# Exploring a nanobody's interface with YabP

The starting design is a 114-residue nanobody that sits against the strands of YabP, a bacterial sporulation protein.

Target sequence: MEEKVRVKRPHRLNMEDRKRIDFTGITDVVSFDPVKVVLESDYGHITIKGEGLHVNRLSVEKGELDLDGRVDSVCYSEAGMKNKQDSFMSRLLR

Starting design: QVQLVESGGGLVQVGGSLRLSCVVSGSVSSRPILGWYRQAPGKRREMVADILDTGVASYAGSVKGRFTISRDNAKKTSYLQMNNVKPEDTGVYYCRLVNDRQYWGQGTQVTVSS

Predicted complex (target, then binder):
Amino acid sequence: MEEKVRVKRPHRLNMEDRKRIDFTGITDVVSFDPVKVVLESDYGHITIKGEGLHVNRLSVEKGELDLDGRVDSVCYSEAGMKNKQDSFMSRLLR
Amino acid sequence: QVQLVESGGGLVQVGGSLRLSCVVSGSVSSRPILGWYRQAPGKRREMVADILDTGVASYAGSVKGRFTISRDNAKKTSYLQMNNVKPEDTGVYYCRLVNDRQYWGQGTQVTVSS
Repeated sequence: MEEKVRVKRPHRLNMEDRKRIDFTGITDVVSFDPVKVVLESDYGHITIKGEGLHVNRLSVEKGELDLDGRVDSVCYSEAGMKNKQDSFMSRLLR
Repeated sequence: QVQLVESGGGLVQVGGSLRLSCVVSGSVSSRPILGWYRQAPGKRREMVADILDTGVASYAGSVKGRFTISRDNAKKTSYLQMNNVKPEDTGVYYCRLVNDRQYWGQGTQVTVSS
């Protein structure tokens, strides 16, 4: 494994009327159900809570996902970050 | 070019069981979500179950604990096991595939009789 300079995928979120969210920069879908969807991105986990949530379009290769339903919250977290990034964060805090 | 073909529908007695199958044919270029929706006469098509290529599944509240979705990625097939069926489960069941687009099957009729 050579040293990789990983280019983060551009990430965008476009929400319409709290009824639809279009995402770019999604690297995986961790879990979903009608009240909670958890996505991965290069900027962390994204937790969407709501009601009647369902996925209308998904391309993992293109990093695109369209979600429908009533959206109550969208929350980013650092959960699922790779172990090597913990090393960089330690150096950054110095 | 992508076709979804449902099978296994028919008449089933209240409390009985039925297994639906959906075979995907054609070229699919991404990791699709497979699912089942249903439509009763005079009602909107509603979600029944969805399943990721990883096997993670989601269910409508009305079928949770009674229905099970599964998939065989090598056979490009999804299954819906319907147990303890109720009269309100009557309707046309559609297979759904989601990637860059949505694809639907033609539907298979499930009729629950007493």

All structures and binding outcomes here are computed rather than measured. Residues are numbered sequentially along each chain, without an antibody numbering scheme.

The nanobody's CDR2 loop gathers around target F32, while CDR3 follows the strand from target V55 to S59 and reaches K62. CDR1 touches target V55, L58 and V60 and forms a salt bridge with D28. Each mutant is made from, and compared with, the parent sequence, meaning the best design so far.

## CDR3 and the edge of CDR2

What's the effect of S to Y at position 58, R to Y at 96 and D to Y at 100? Binder S58 lies against target F32 and D33, R96 hydrogen-bonds to target N56 and the V55 backbone, and D100 pairs with target S59 and K62.

Prediction: Strongly negative. The mutant has no reliable pose. Three aromatic rings may fit poorly among these polar contacts, though their effects cannot be separated.

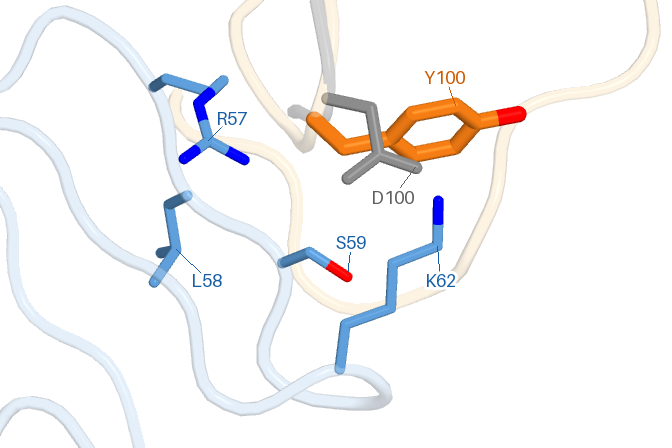
D to Y at 100, overlaid on the parent pose near target R57, S59 and K62, with the old side chain gray, the new one orange and target residues blue. Throughout, dashed lines are the polar contacts of just the one model drawn; the discussion ignores those that don't recur across predictions.

Do V to S at position 56, V to L at 98 and R to E at 101 raise affinity? Binder V56 grazes target V30 through F32, V98 rests on target N56 and R57, and R101 has no lasting contact.

Prediction: No, affinity is about unchanged. The pose differs, with L98 against target V29, S31 and F32, while S56 and E101 make no consistent contact. This says little about how leucine would fit the original site.

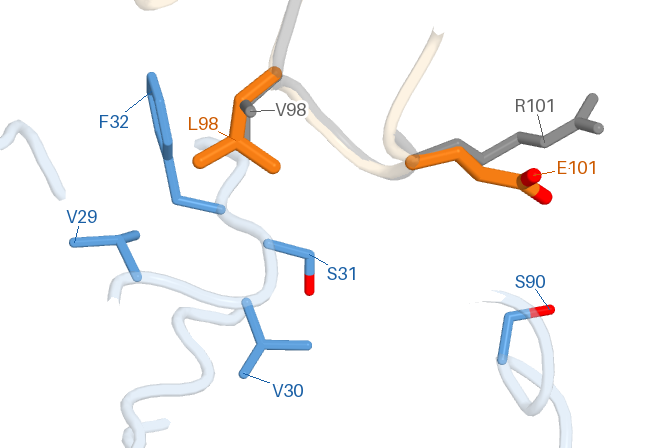
V to L at 98 and R to E at 101, with the parent overlaid on the new pose and target V29 through F32 shown.

True or false: N to V at position 99 weakens binding? Binder N99 shares a backbone-to-backbone hydrogen bond with target L58.

Prediction: True, it binds less tightly. Its placement becomes uncertain. Valine has the same backbone bonding groups, so its branched side chain may instead disfavor the loop shape that aligns them.

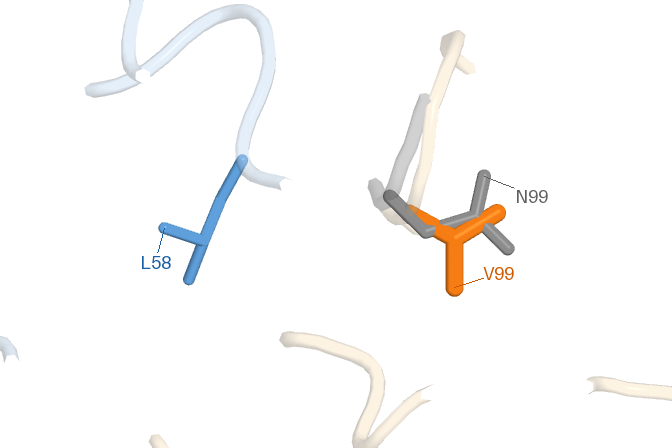
N to V at 99, overlaid on the parent pose beside target L58.

What's the effect of Y to S at position 59, R to N at 96 and D to R at 100? Binder Y59 brushes target P34, R96 bonds to target V55 and N56, and D100 to target S59 and K62.

Prediction: Strongly negative. No convincing complex emerges. Arginine at 100 would plausibly repel target R57 and K62, and asparagine at 96 may be too short, but neither is tested alone.

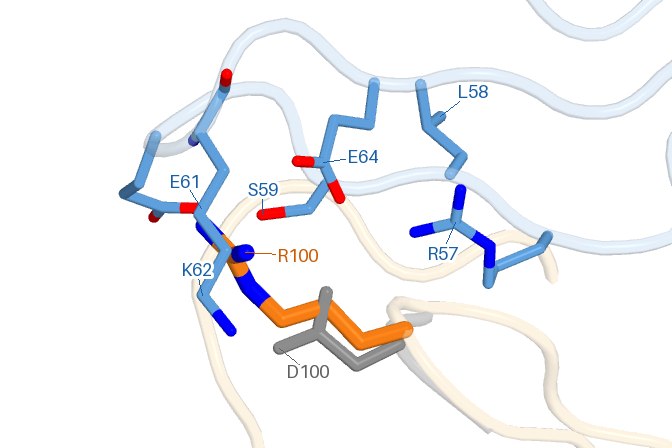
D to R at 100, overlaid on the parent pose near target R57, S59 and K62.

## The hydrophobic patch around target F32

Do S to H at position 30, I to V at 33 and L to M at 52 raise affinity? Binder S30 skims target E61, I33 meets target V55 and L58, and L52 covers target V29 and F32.

Prediction: No, affinity stays about level. H30 leans on target E61, M52 keeps leucine's partners, and V33 retains only target L58. Binder D100 and Q102 gain polar contacts while R31 and R96 lose some, so the changes may cancel.

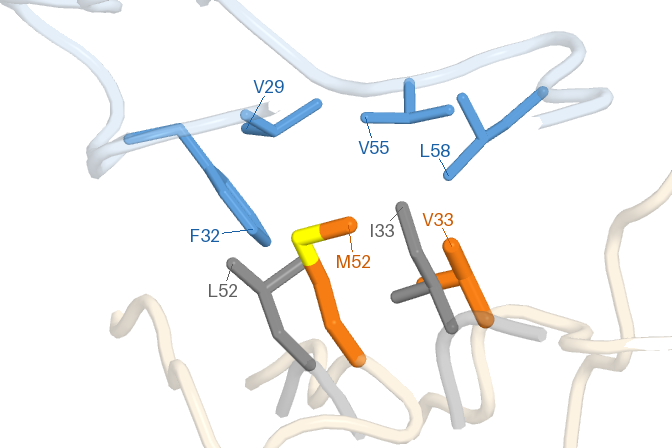
L to M at 52 and I to V at 33, with target V29, F32, V55 and L58.

True or false: S to F at position 58 weakens binding? The serine sits against target F32 and D33.

Prediction: True, it binds less tightly. The nanobody has no well-defined placement. Although target F32 offers an aromatic partner, the space beside D33 probably suits something smaller and polar.

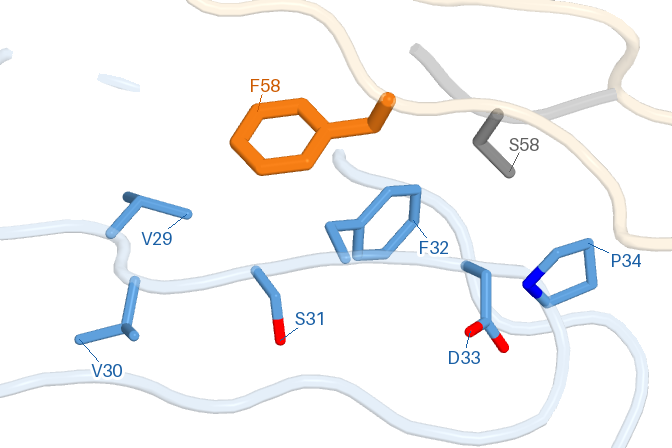
S to F at 58, beside target V29 through P34.

What's the effect of I to L at position 33? The isoleucine contacts target V55 and L58.

Prediction: Strongly positive. L33 touches target F32 and V55, linking the two stretches that CDR2 and CDR3 hold. Leucine branches farther from the backbone than isoleucine, which likely fits this gap better. Binder D100 gains a salt bridge to target R57 and loses its bond to S59, while binder R31 and R96 release target D28 and N56, respectively. This mutant becomes the parent sequence.

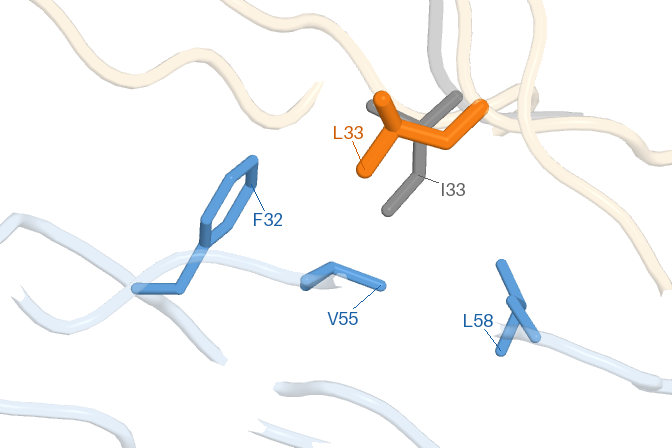
I to L at 33, among target F32, V55 and L58.

## Where CDR1 and CDR3 meet the target

Do L to I at position 33, N to T at 99 and D to A at 100 raise affinity? Binder L33 spans target F32 and V55, N99 bonds to target L58, and D100 pairs with target R57 and K62.

Prediction: No, affinity falls sharply. The pose is unresolved. Undoing the leucine probably costs much, and removing the acid and adding a branch at 99 may compound it.

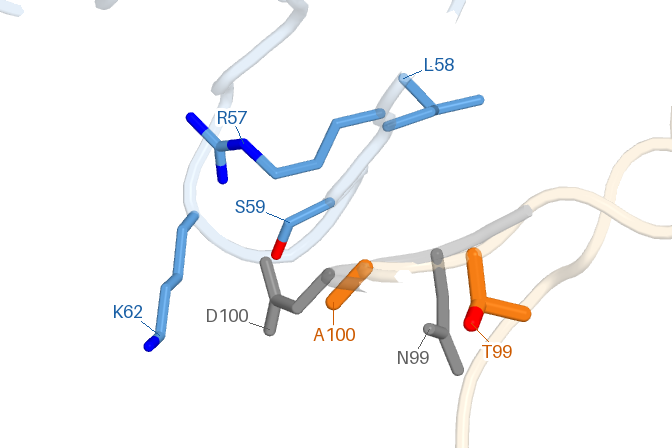
D to A at 100 and N to T at 99, with target R57, L58, S59 and K62.

True or false: L to V at position 33, V to I at 98 and N to W at 99 weaken binding? The original residues touch target F32 and V55, N56 and R57, and L58, respectively.

Prediction: True, it binds far less tightly. No dependable arrangement appears. Valine may lack leucine's reach, while extra bulk in CDR3 could disturb the backbone pairing.

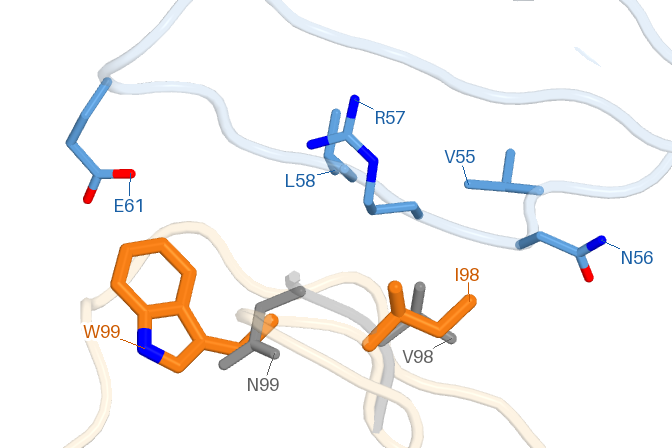
V to I at 98 and N to W at 99, overlaid on the parent pose along target V55 through L58.

What's the effect of R to N at position 31, D to T at 50 and R to G at 96? Binder R31 rests on target V60, D50 on target F32, and R96 bonds to the target V55 backbone.

Prediction: Strongly negative. N31 and G96 lose steady contact and T50 only grazes target F32. Binder framework residue M47 reaches target P34, apparently too little to offset losses in all three loops.

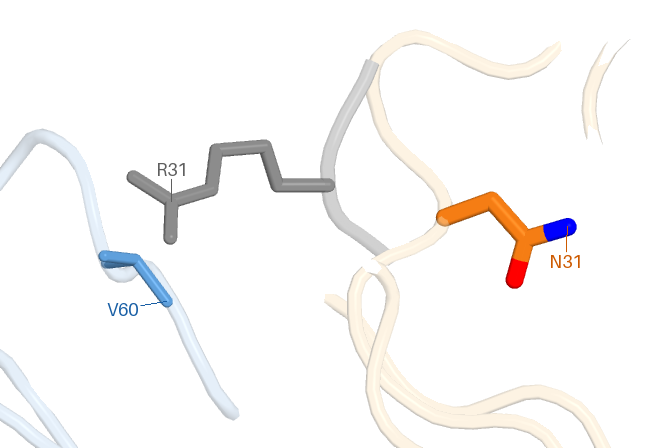
R to N at 31, with target V60.

## The flanks of CDR2 and CDR3

Do L to Y at position 52, V to N at 56 and Q to K at 102 raise affinity? Binder L52 touches target V29 and F32, V56 now also meets F32, and Q102 hydrogen-bonds to target N56.

Prediction: No, affinity drops steeply. Without a trustworthy pose the cause is unclear, but added bulk and polarity may spoil the hydrophobic cover over target F32.

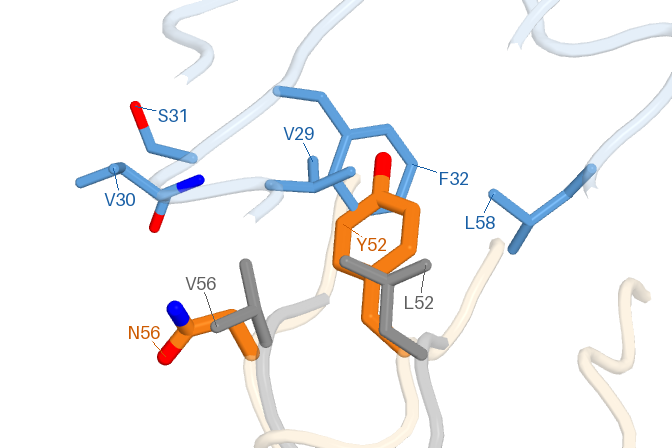
L to Y at 52 and V to N at 56, overlaid on the parent pose near target V29, F32 and L58.

True or false: D to E at position 50, A to T at 57 and D to E at 100 weaken binding? Binder D50 contacts target F32, A57 brushes it, and D100 bridges target R57 and K62, near the like-charged E64.

Prediction: False; it binds more tightly. E100 keeps both salt bridges and adds a hydrogen bond to target S59, though E64 remains close. E50 stays on target F32, and T57 skims F32 and D33. Binder S58 now bonds to target D33, and M47 meets target P34. Glutamate's longer reach may help, but no mutation can take sole credit. All three carry forward into the parent sequence.

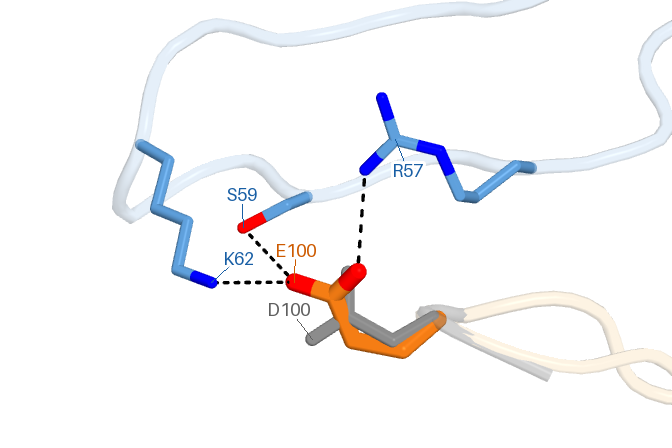
D to E at 100, with target R57, S59 and K62.

## The binder's interface arginines

What's the effect of R to V at position 96? The arginine hydrogen-bonds to the backbone of target V55.

Prediction: Negative. V96 makes no lasting contact, although binder Q102 gains a bond to the target N56 backbone. Arginine's length and hydrogen-bond donors likely matter here.

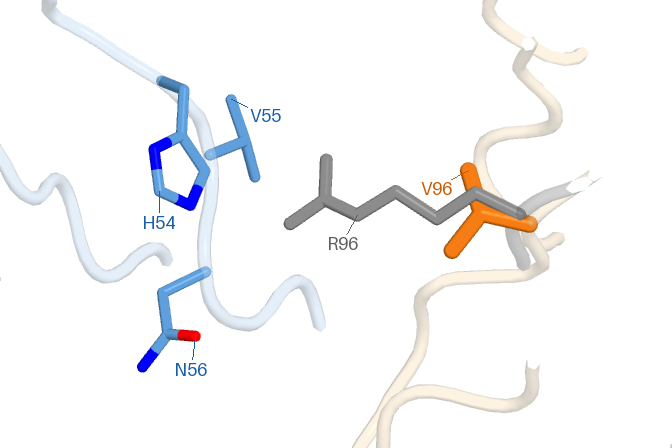
R to V at 96, with target H54, V55 and N56.

Is R to I at position 31 a gain-of-affinity mutation? This arginine lies against target V60.

Prediction: No, affinity is essentially unchanged. I31 loses that contact, while binder P32 settles against target L58. The arginine's contribution seems small or readily replaced.

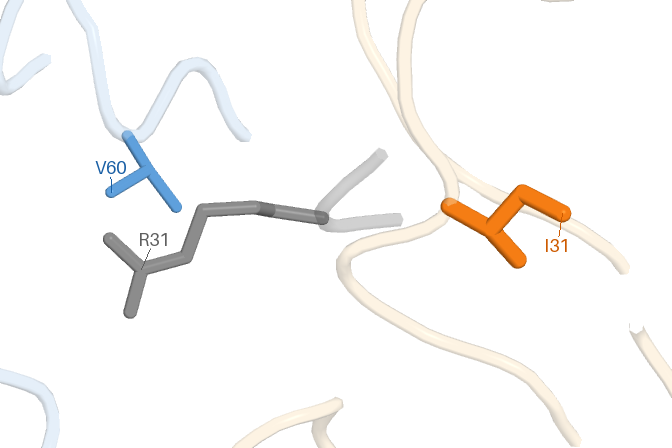
R to I at 31, with target V60.

## Side chains facing the target's strands

True or false: V to Y at position 98 weakens binding? The valine nestles against target N56 and R57.

Prediction: True, it binds far less tightly. The model cannot place the nanobody with confidence. Tyrosine is probably too large to let CDR3 lie along the strand.

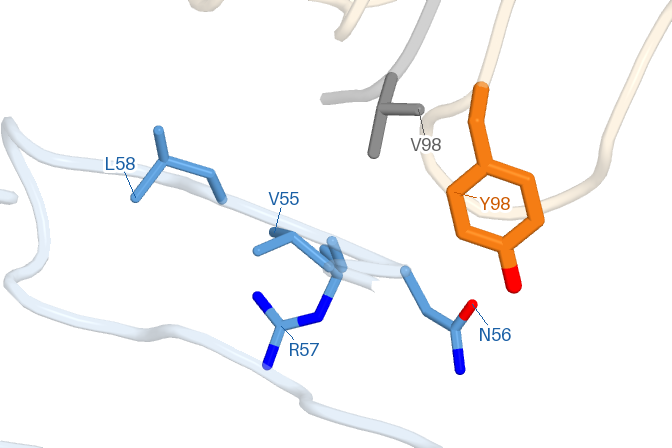
V to Y at 98, beside target V55 through L58.

What's the effect of E to P at position 50, T to V at 57 and S to R at 58? Binder E50 and S58 contact target F32, S58 also bonds to target D33, and T57 lightly touches both.

Prediction: Strongly negative. No clear pose remains. Proline may distort the base of CDR2, and arginine may crowd position 58 despite the nearby acid.

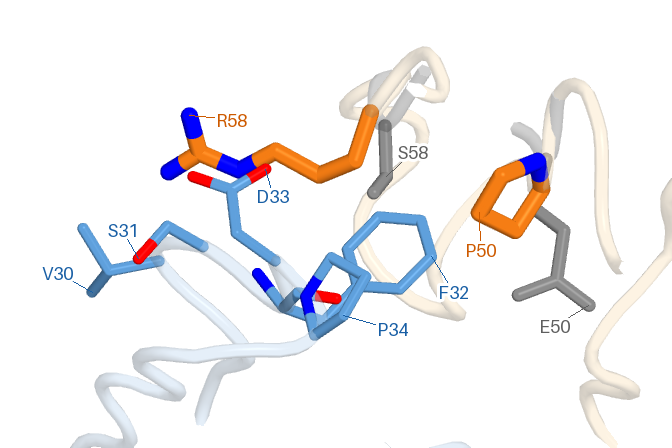
S to R at 58 and E to P at 50, overlaid on the parent pose near target V30 through P34.

## What YabP wants from a binder

The best design overall: QVQLVESGGGLVQVGGSLRLSCVVSGSVSSRPLLGWYRQAPGKRREMVAEILDTGVTSYAGSVKGRFTISRDNAKKTSYLQMNNVKPEDTGVYYCRLVNERQYWGQGTQVTVSS

It carries I to L at position 33, D to E at 50, A to T at 57 and D to E at 100. Its predicted binding is far better than the starting design's, with moderate confidence in the modeled interface.

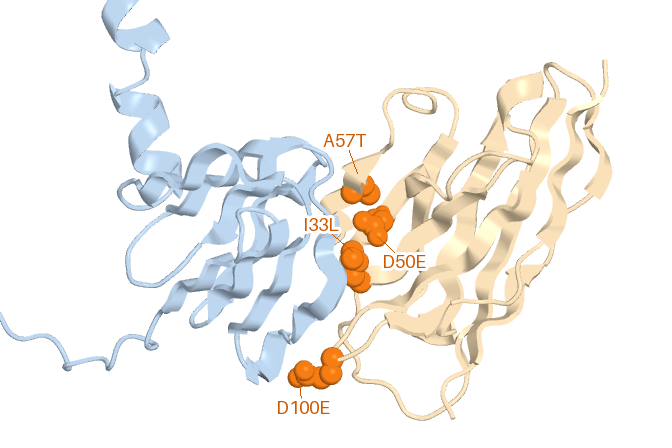
The final complex, with the target pale blue, the binder pale orange and the changed side chains as orange spheres.

The predictions most clearly favor leucine at binder position 33, spanning target F32 and V55. Hydrophobic residues at 52 and 56 and glutamate at 50 also surround F32, though none is tested alone. In CDR3, they favor arginine at 96 to reach the target backbone, compact valine at 98 and asparagine at 99. Combined mutants suggest keeping an acid at 100, preferably glutamate, facing target R57 and K62.

The predictions also favor a small polar side chain at binder position 58, while position 31 appears more forgiving. They argue against aromatic bulk at 58 or 98, replacing R96 or N99, and, more tentatively, removing the negative charge at 100.